Designing a minibinder against MsrB

A tryptophan in a surface loop is the most distinctive residue of this site on peptide methionine sulfoxide reductase MsrB, an enzyme that repairs oxidized methionine. The starting minibinder covers the site with two helices and their connecting loop. Every structure and outcome here is computed, and no binding has been measured.

Target: MSDETASKVQKSDQEWREQLTPEQYQVTRCGGTERAFTGPYWDNKKPGRYYCIGCGKLLFDSETKYDSGSGWPSFWAPVEQDAVSLAEDTSYGMHRIEVRCADCEAHLGHVFNDGPQPTGLRYCMNGTALSFEERDE

Starting binder: MTLEEEKAEIQARLRAFNLKAFGDPATGESTLNAEISPEEWAEYYRLMREVTEVVREIKRRRRQ

Backbone model:
């Protein structure tokens, strides 16, 4: 039995289903991907912060968000090292790197090394996996 | 060293690490190099945090 020592939030599948909408559950707990240009935030240019829809952990800040043209919200860095965890994903015959919330292991999306400066990374996230809080002025 | 020079140095180190950790982006695939130690990952994320702060400071000075 594998020990998943990185998770800090543990809920049953039923508890997640009761908390999350069916779409949020399908993305975050079942590894689904929303269709490009159909989810929230791909076109959001407002300053603010993005949190995990499952557990509320702070994941990204708008200052690292950019328009990748992909139809998914894209960031060149998370807020901190411990906000996300990475794992290989060979599903669908592809070799990608899955990005999960470090606290609740929600599937968020994938990271690619074809992104912009300064990091060269593209964190390509499902908007359905995030909530957004606009920054106060 | 100027903020632009510091940014460029960090970017060069990040590019080298990205190739080591994730592979060549020209191949169209990404793999996760299992030989990267936890200490190397910690240094990588420190560099990402540092370059973010440098970029923020450069932008702040340009707005003044």
């Amino acid at each position: 039995m594998s020990d998943e020592t990185a998770s800090k939030v543990q809920k049953s599948d039923q508890e997640w289903r009761e908390q999350l909408t069916p779409e949020q559950y399908q993305v975050t707990r079942c590894g689904g991907t929303e269709r490009a240009f159909t989810g929230p935030y791909w076109d959001n240019k407002k300053p603010g912060r993005y949190y995990c829809i499952g557990c509320g952990k702070l994941l990204f800040d708008s200052e690292t968000k950019y328009d990748s043209g992909s139809g998914w919200p894209s960031f060149w860095a998370p807020v901190e090292q411990d906000a996300v965890s990475l794992a290989e994903d060979t599903s669908y015959g592809m070799h990608r790197i899955e990005v999960r919330c470090a606290d609740c292991e929600a599937h968020l999306g994938h990271v690619f090394n074809d992104g912009p400066q300064p990091t060269g990374l593209r964190y390509c996230m499902n908007g359905t996996a995030l909530s957004f809080e606009e920054r106060d002025e | 060293m100027t903020l632009e020079e510091e940014k460029a140095e960090i970017q060069a180190r990040l590019r080298a690490f990205n190739l080591k950790a994730f592979g060549d982006p020209a191949t169209g695939e990404s793999t996760l190099n299992a030989e990267i130690s936890p200490e190397e990952w910690a240094e990588y994320y420190r560099l990402m945090r540092e370059v973010t702060e440098v970029v923020r400071e450069i932008k702040r000075r340009r707005r003044q």

Each candidate is made from, and compared with, the best design so far, called the template. Mutated residues belong to the binder, and the residues they touch belong to the target.

In the first helix, Q11 rests against the target's Q117 and P118. What does Q11E do?

Prediction: The candidate ranks better and becomes the template. Glutamate keeps the same partners, so the contacts do not explain the gain, although its negative charge may play a part.

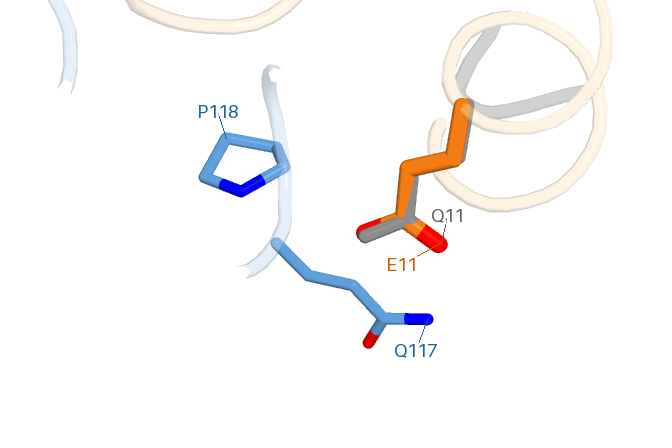
Q11E beside target Q117 and P118, with the old side chain gray, the new one orange and target residues blue. Here and below, any dashes link polar atoms that lie close in one sampled model; the text goes by what most predictions agree on, which may be fewer bonds.

In the binder's loop, D24 grazes N113, while L32 lies against L86, E88 and I97. How do D24P and L32V fare together?

Prediction: They rank far worse, and no reliable placement on the target emerges. Proline may distort the loop, or the shorter valine may fall short of the hydrophobic patch.

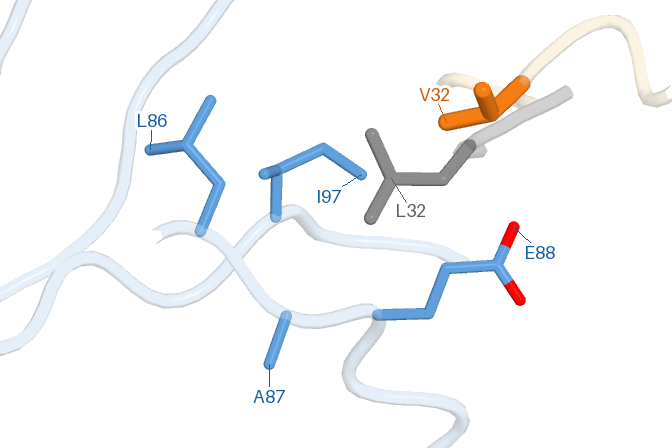
L32V with target L86, A87, E88 and I97.

S30 touches I97 and shares a backbone hydrogen bond with H95. In the second helix, M48 contacts A77, T119 and L121, and R49 forms a salt bridge with E80. What follows from S30E, M48F and R49F?

Prediction: The combination is predicted to be very harmful, leaving the binding mode uncertain. Phenylalanine cannot make the salt bridge and may crowd the space methionine fills, but no single cause is isolated.

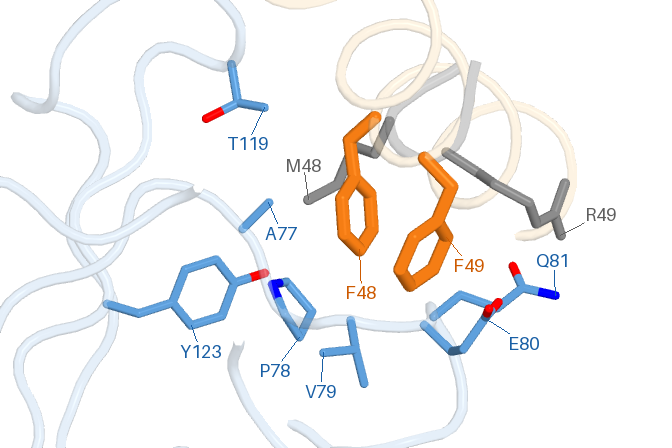
M48F and R49F, overlaid on the template's pose, near target A77, E80, Q81 and T119.

A34 and R61 have no lasting target contact, and Y44 only brushes L121. What about A34P, Y44F and R61V?

Prediction: This candidate ranks better, and all three mutations enter the template. F44 settles against Q81 and L121, perhaps because a ring without a hydroxyl suits the leucine. P34 and V61 make no steady contact but could affect the binder's own shape, so the credit stays with the group.

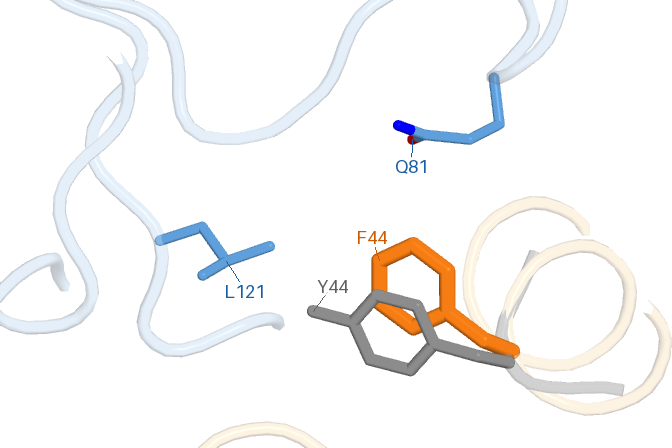
Y44F beside target Q81 and L121.

F22, in the first helix, sits against L86, I97, N113 and L121. R56, in the second, forms a salt bridge with E63. How does F22M with R56K compare?

Prediction: It ranks worse. M22 no longer reaches L86, and K56 makes no steady contact despite its charge. The binder's T52 also leaves W76, the loop tryptophan. Losing the salt bridge is a plausible cause, though both mutations could contribute.

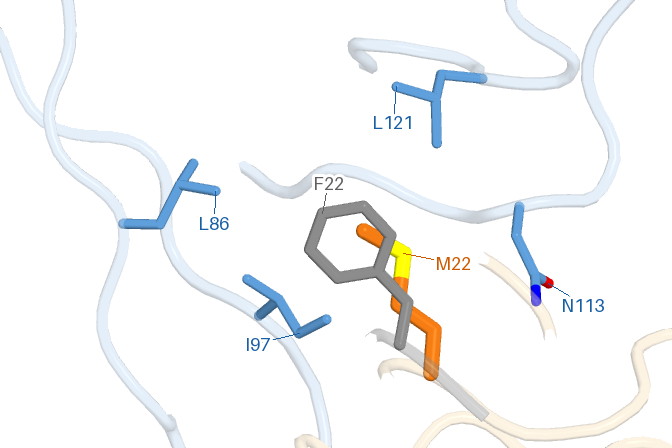
F22M among target L86, I97, N113 and L121.

F22 lies in that largely hydrophobic patch, R49 pairs with E80, and V55 touches W76 and P118. What happens with F22N, R49H and V55Y?

Prediction: The candidate ranks far worse, with no dependable bound arrangement. Asparagine offers little nonpolar surface, histidine is mostly uncharged, and tyrosine needs more room than valine. Any of these might be responsible.

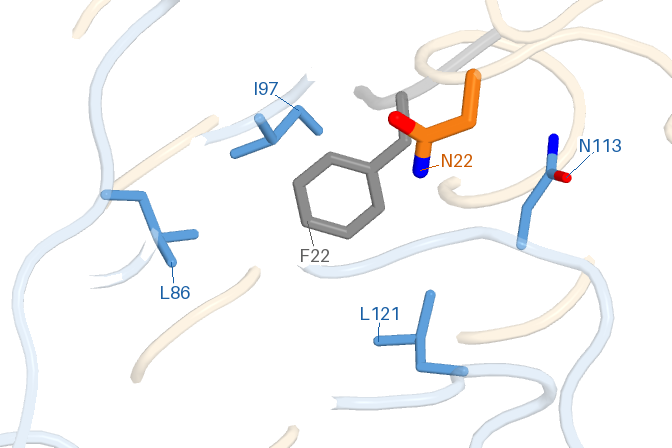
F22N with target L86, I97, N113 and L121.

S30 meets H95 and I97, and R49 holds its salt bridge to E80. What is the effect of S30P with R49K?

Prediction: The pair is predicted to be strongly harmful. Yet K49 keeps the salt bridge, and P30 still bonds to H95 and touches I97, adding F112. Elsewhere, the binder's F44 loses Q81 and its V55 loses P118, so a stiffer loop may be unsettling the second helix.

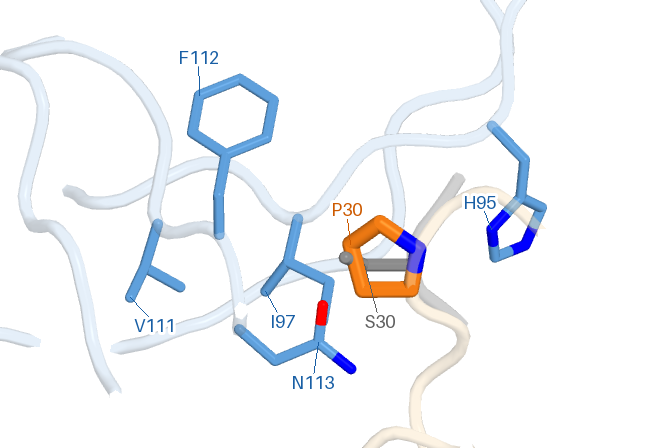
S30P near target H95, I97 and F112.

F22 contacts L86, I97, N113 and L121. Does F22Y alone change the ranking?

Prediction: The mutation is predicted to be harmless but brings no gain, so the template stays. Tyrosine keeps I97, N113 and L121, which suggests that the contact with L86 is dispensable here.

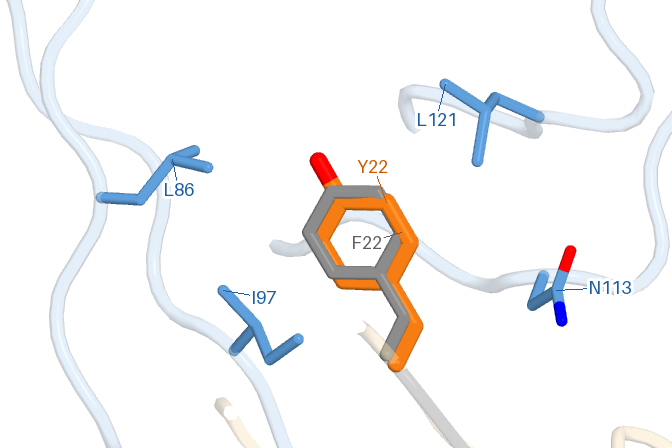
F22Y among target L86, I97, N113 and L121.

K7, in the first helix, skims Q117 and P118, and K59, in the second, skims E63. How do K7T and K59I fare?

Prediction: They rank far worse. T7 has no steady contact, and I59 still only skims E63. The binder's loop loses contacts with H95 and L86, and the binder's R63 comes near the like-charged R135 of the target. These lysines may matter through charge or helix stability, but their own contacts do not explain the drop.

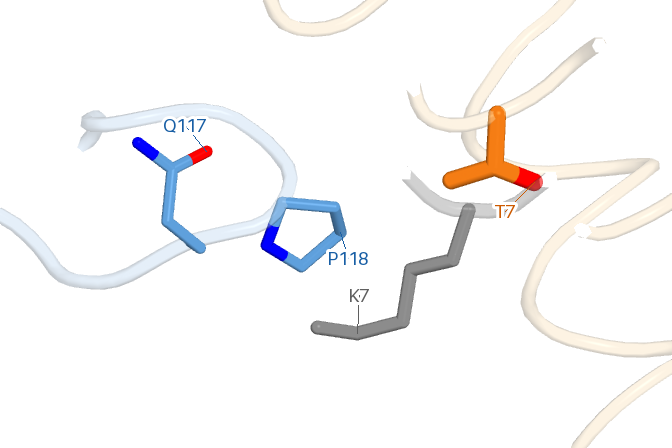
K7T near target Q117 and P118.

The loop residue P25 touches N113 and D114, F44 touches Q81 and L121, and R56 pairs with E63. What comes of P25W, F44E and R56E?

Prediction: No convincing complex forms in the model, and the candidate ranks far worse. Glutamate at 56 would repel E63, glutamate at 44 would face a leucine, and tryptophan may disrupt the loop. Their separate effects are unknown.

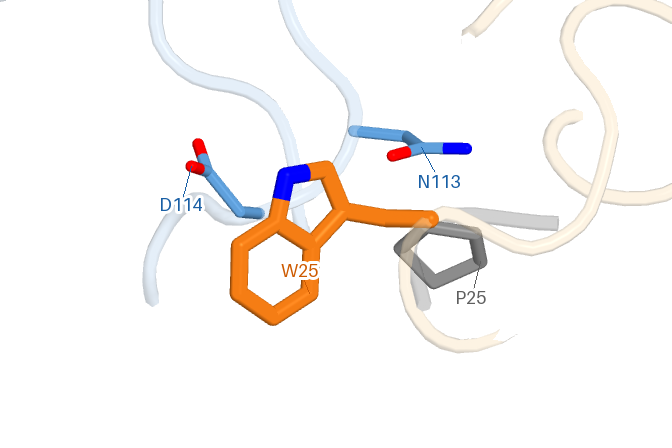
P25W beside target N113 and D114.

M48 reaches from the second helix to A77, T119 and L121. What does M48V do by itself?

Prediction: It ranks worse. Valine retains only T119. With no other mutation present, the likely lesson is that this spot needs methionine's long, flexible reach.

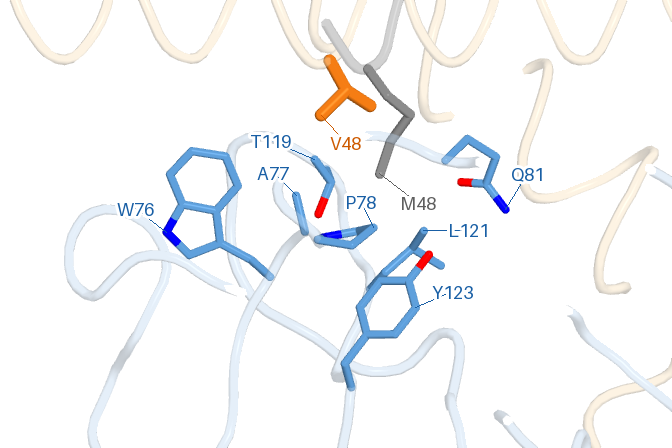
M48V with target A77, T119 and L121.

R56 forms its salt bridge with E63, which K59 touches only lightly. How does R56L with K59S compare?

Prediction: The pair is predicted to be harmful. L56 lies against E63 without any charge pairing, and S59 makes no steady contact. The binder's L32 and F44 also lose L86 and Q81, respectively. As with R56K, the missing salt bridge is a reasonable suspect.

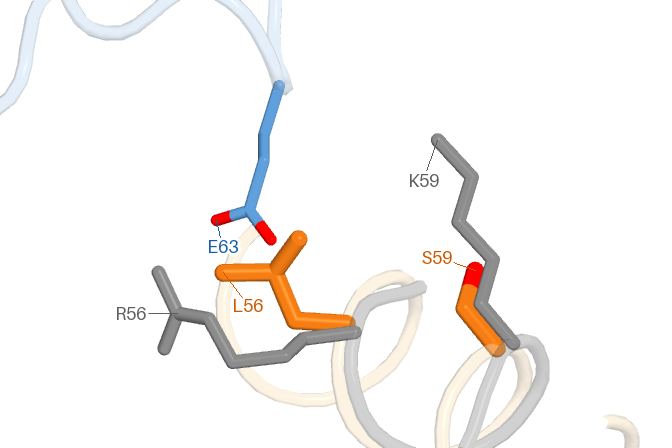
R56L and K59S near target E63.

L14, in the first helix, rests on T119, and F44 on Q81 and L121. What follows from L14Q and F44A?

Prediction: This candidate ranks far worse. Q14 still meets T119, but A44 has no lasting contact, and the binder's M48 loses A77 and T119. The ring at 44 may help seat the second helix, although L14Q could share the blame.

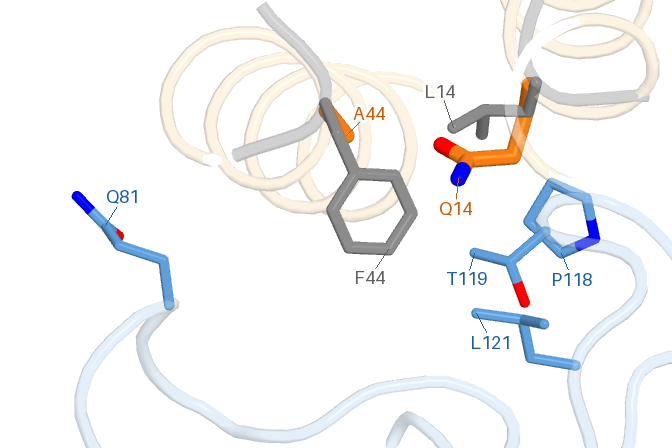
L14Q and F44A near target Q81, T119 and L121.

S30 bonds to the backbone of H95 and touches I97, while Y45, in the second helix, leans on Q81. What about S30N with Y45W?

Prediction: The pair ranks better and is carried into the template. N30 hydrogen bonds to the backbone of V111 and N113 and lies against F112, while the binder's E29 trades H95 for a bond to N113. W45 covers P78 as well as Q81. An amide suits exposed backbone, and a broad ring suits proline, so either mutation could supply the gain.

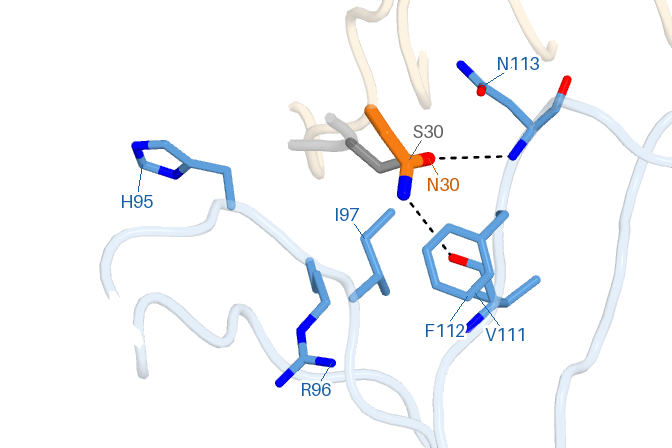
S30N near target H95, I97, V111, F112 and N113.

In this template, F22 contacts I97, N113 and L121, and its backbone bonds to N113. What does F22M do alone?

Prediction: The ranking is essentially unchanged, and the template keeps F22. Methionine preserves all these contacts, so a ring appears unnecessary. This points toward R56K as the trouble in the earlier pairing, although the template has since changed.

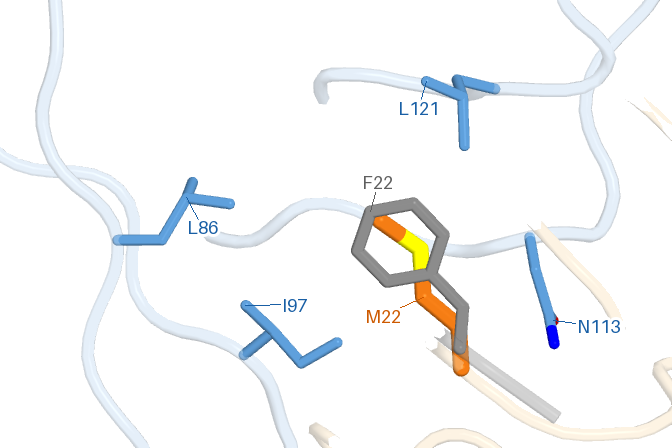
F22M with target L86, I97, N113 and L121.

L32 nestles against L86, A87 and I97. How does L32W fare?

Prediction: It is predicted to be very harmful. Tryptophan keeps L86 and I97 and exchanges A87 for E88. So small a change in contacts hardly explains the drop, but the bulky ring may strain the loop.

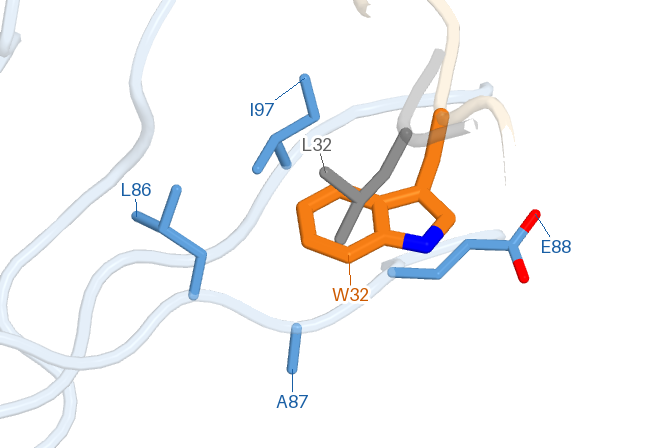
L32W against target L86, A87, E88 and I97.

F22 touches I97, N113 and L121, M48 touches A77, T119 and L121, and V55 touches W76 and P118. What happens with F22K, M48N and V55W?

Prediction: The candidate ranks far worse, and the binder shifts on the target. K22 keeps only N113 and N48 only T119, while W55 adds E63. The binder's G23 and P25 lose N113. Polar side chains at two hydrophobic positions probably cost more than the larger ring can return.

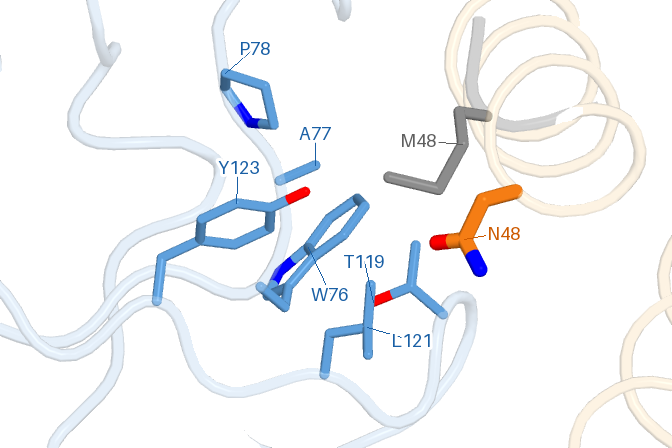
M48N near target A77, T119 and L121.

E11 lies against Q117 and P118, and M48 spans A77, T119 and L121. What is the effect of E11T with M48I?

Prediction: Together they rank far worse. T11 keeps its partners, but I48 loses L121 and merely grazes A77 and T119. Like valine, isoleucine branches near the backbone and seems to lack the needed reach. Removing the charge at 11 may also count.

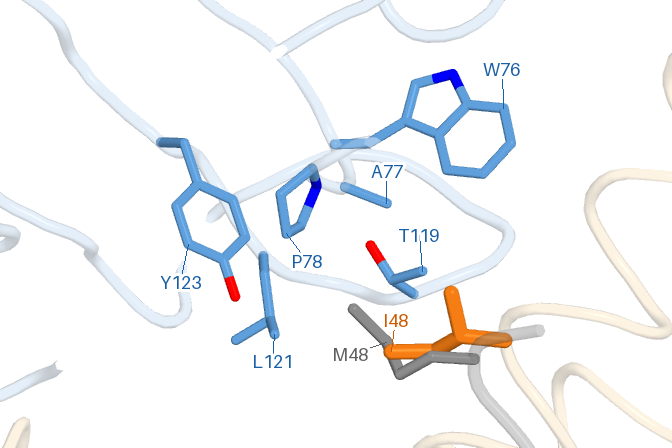
M48I near target A77, T119 and L121.

E11 touches Q117 and P118, N30 bonds to the backbone of V111 and N113, and V51, in the second helix, rests on P118. How do E11R, N30T and V51L compare?

Prediction: They are predicted to be severely harmful, and the binder finds no trustworthy position. Reversed charge at 11, loss of the amide at 30 and crowding at P118 are all possible causes.

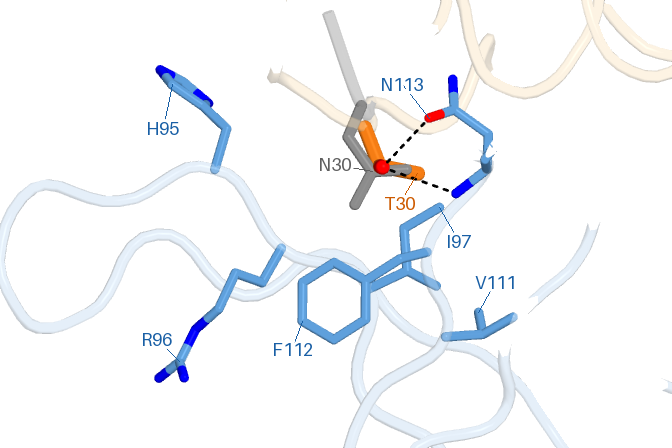
N30T near target V111, F112 and N113.

The best design carries Q11E, S30N, A34P, Y44F, Y45W and R61V. It ranks far better than the start, and its interface is predicted with confidence.

Final binder: MTLEEEKAEIEARLRAFNLKAFGDPATGENTLNPEISPEEWAEFWRLMREVTEVVREIKRVRRQ

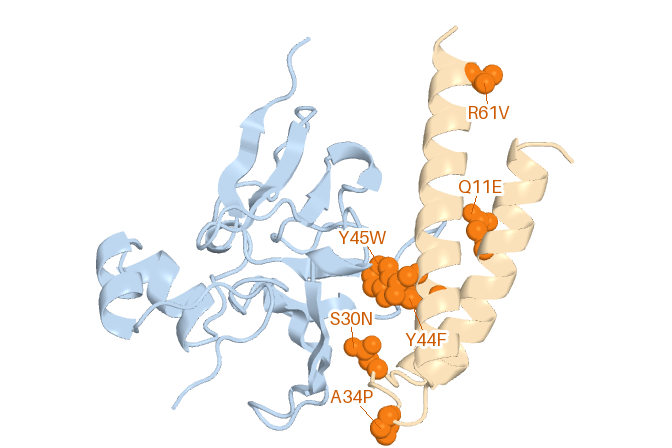
The final complex, with the target pale blue, the binder pale orange and side chains that differ from the start as orange spheres.

On the binder's first helix, the predictions favor glutamate over glutamine at 11, beside the target's Q117 and P118, with L14 and N18 meeting T119. Position 22 suits a large, mostly nonpolar side chain against I97 and L121, whether phenylalanine, tyrosine or methionine. In the loop, they favor asparagine at 30, bonding to the backbone of V111 and N113, and leucine at 32, against L86, A87 and I97.

On the second helix, the predictions favor aromatic rings at 44 and 45 over the target's L121, P78 and Q81, and methionine at 48 reaching A77, T119 and L121. Small side chains at 51, 52 and 55 cover P118 and W76, and arginine at 56 pairs with E63.

The clearest things to avoid are a short, branched side chain at 48 and tryptophan at 32, each tested alone. Evidence from combined mutations, which is less certain, also argues against strongly polar residues at 22, new prolines at 24 or 30, losing the ring at 44 or the arginine at 56, and replacing the lysines at 7 and 59.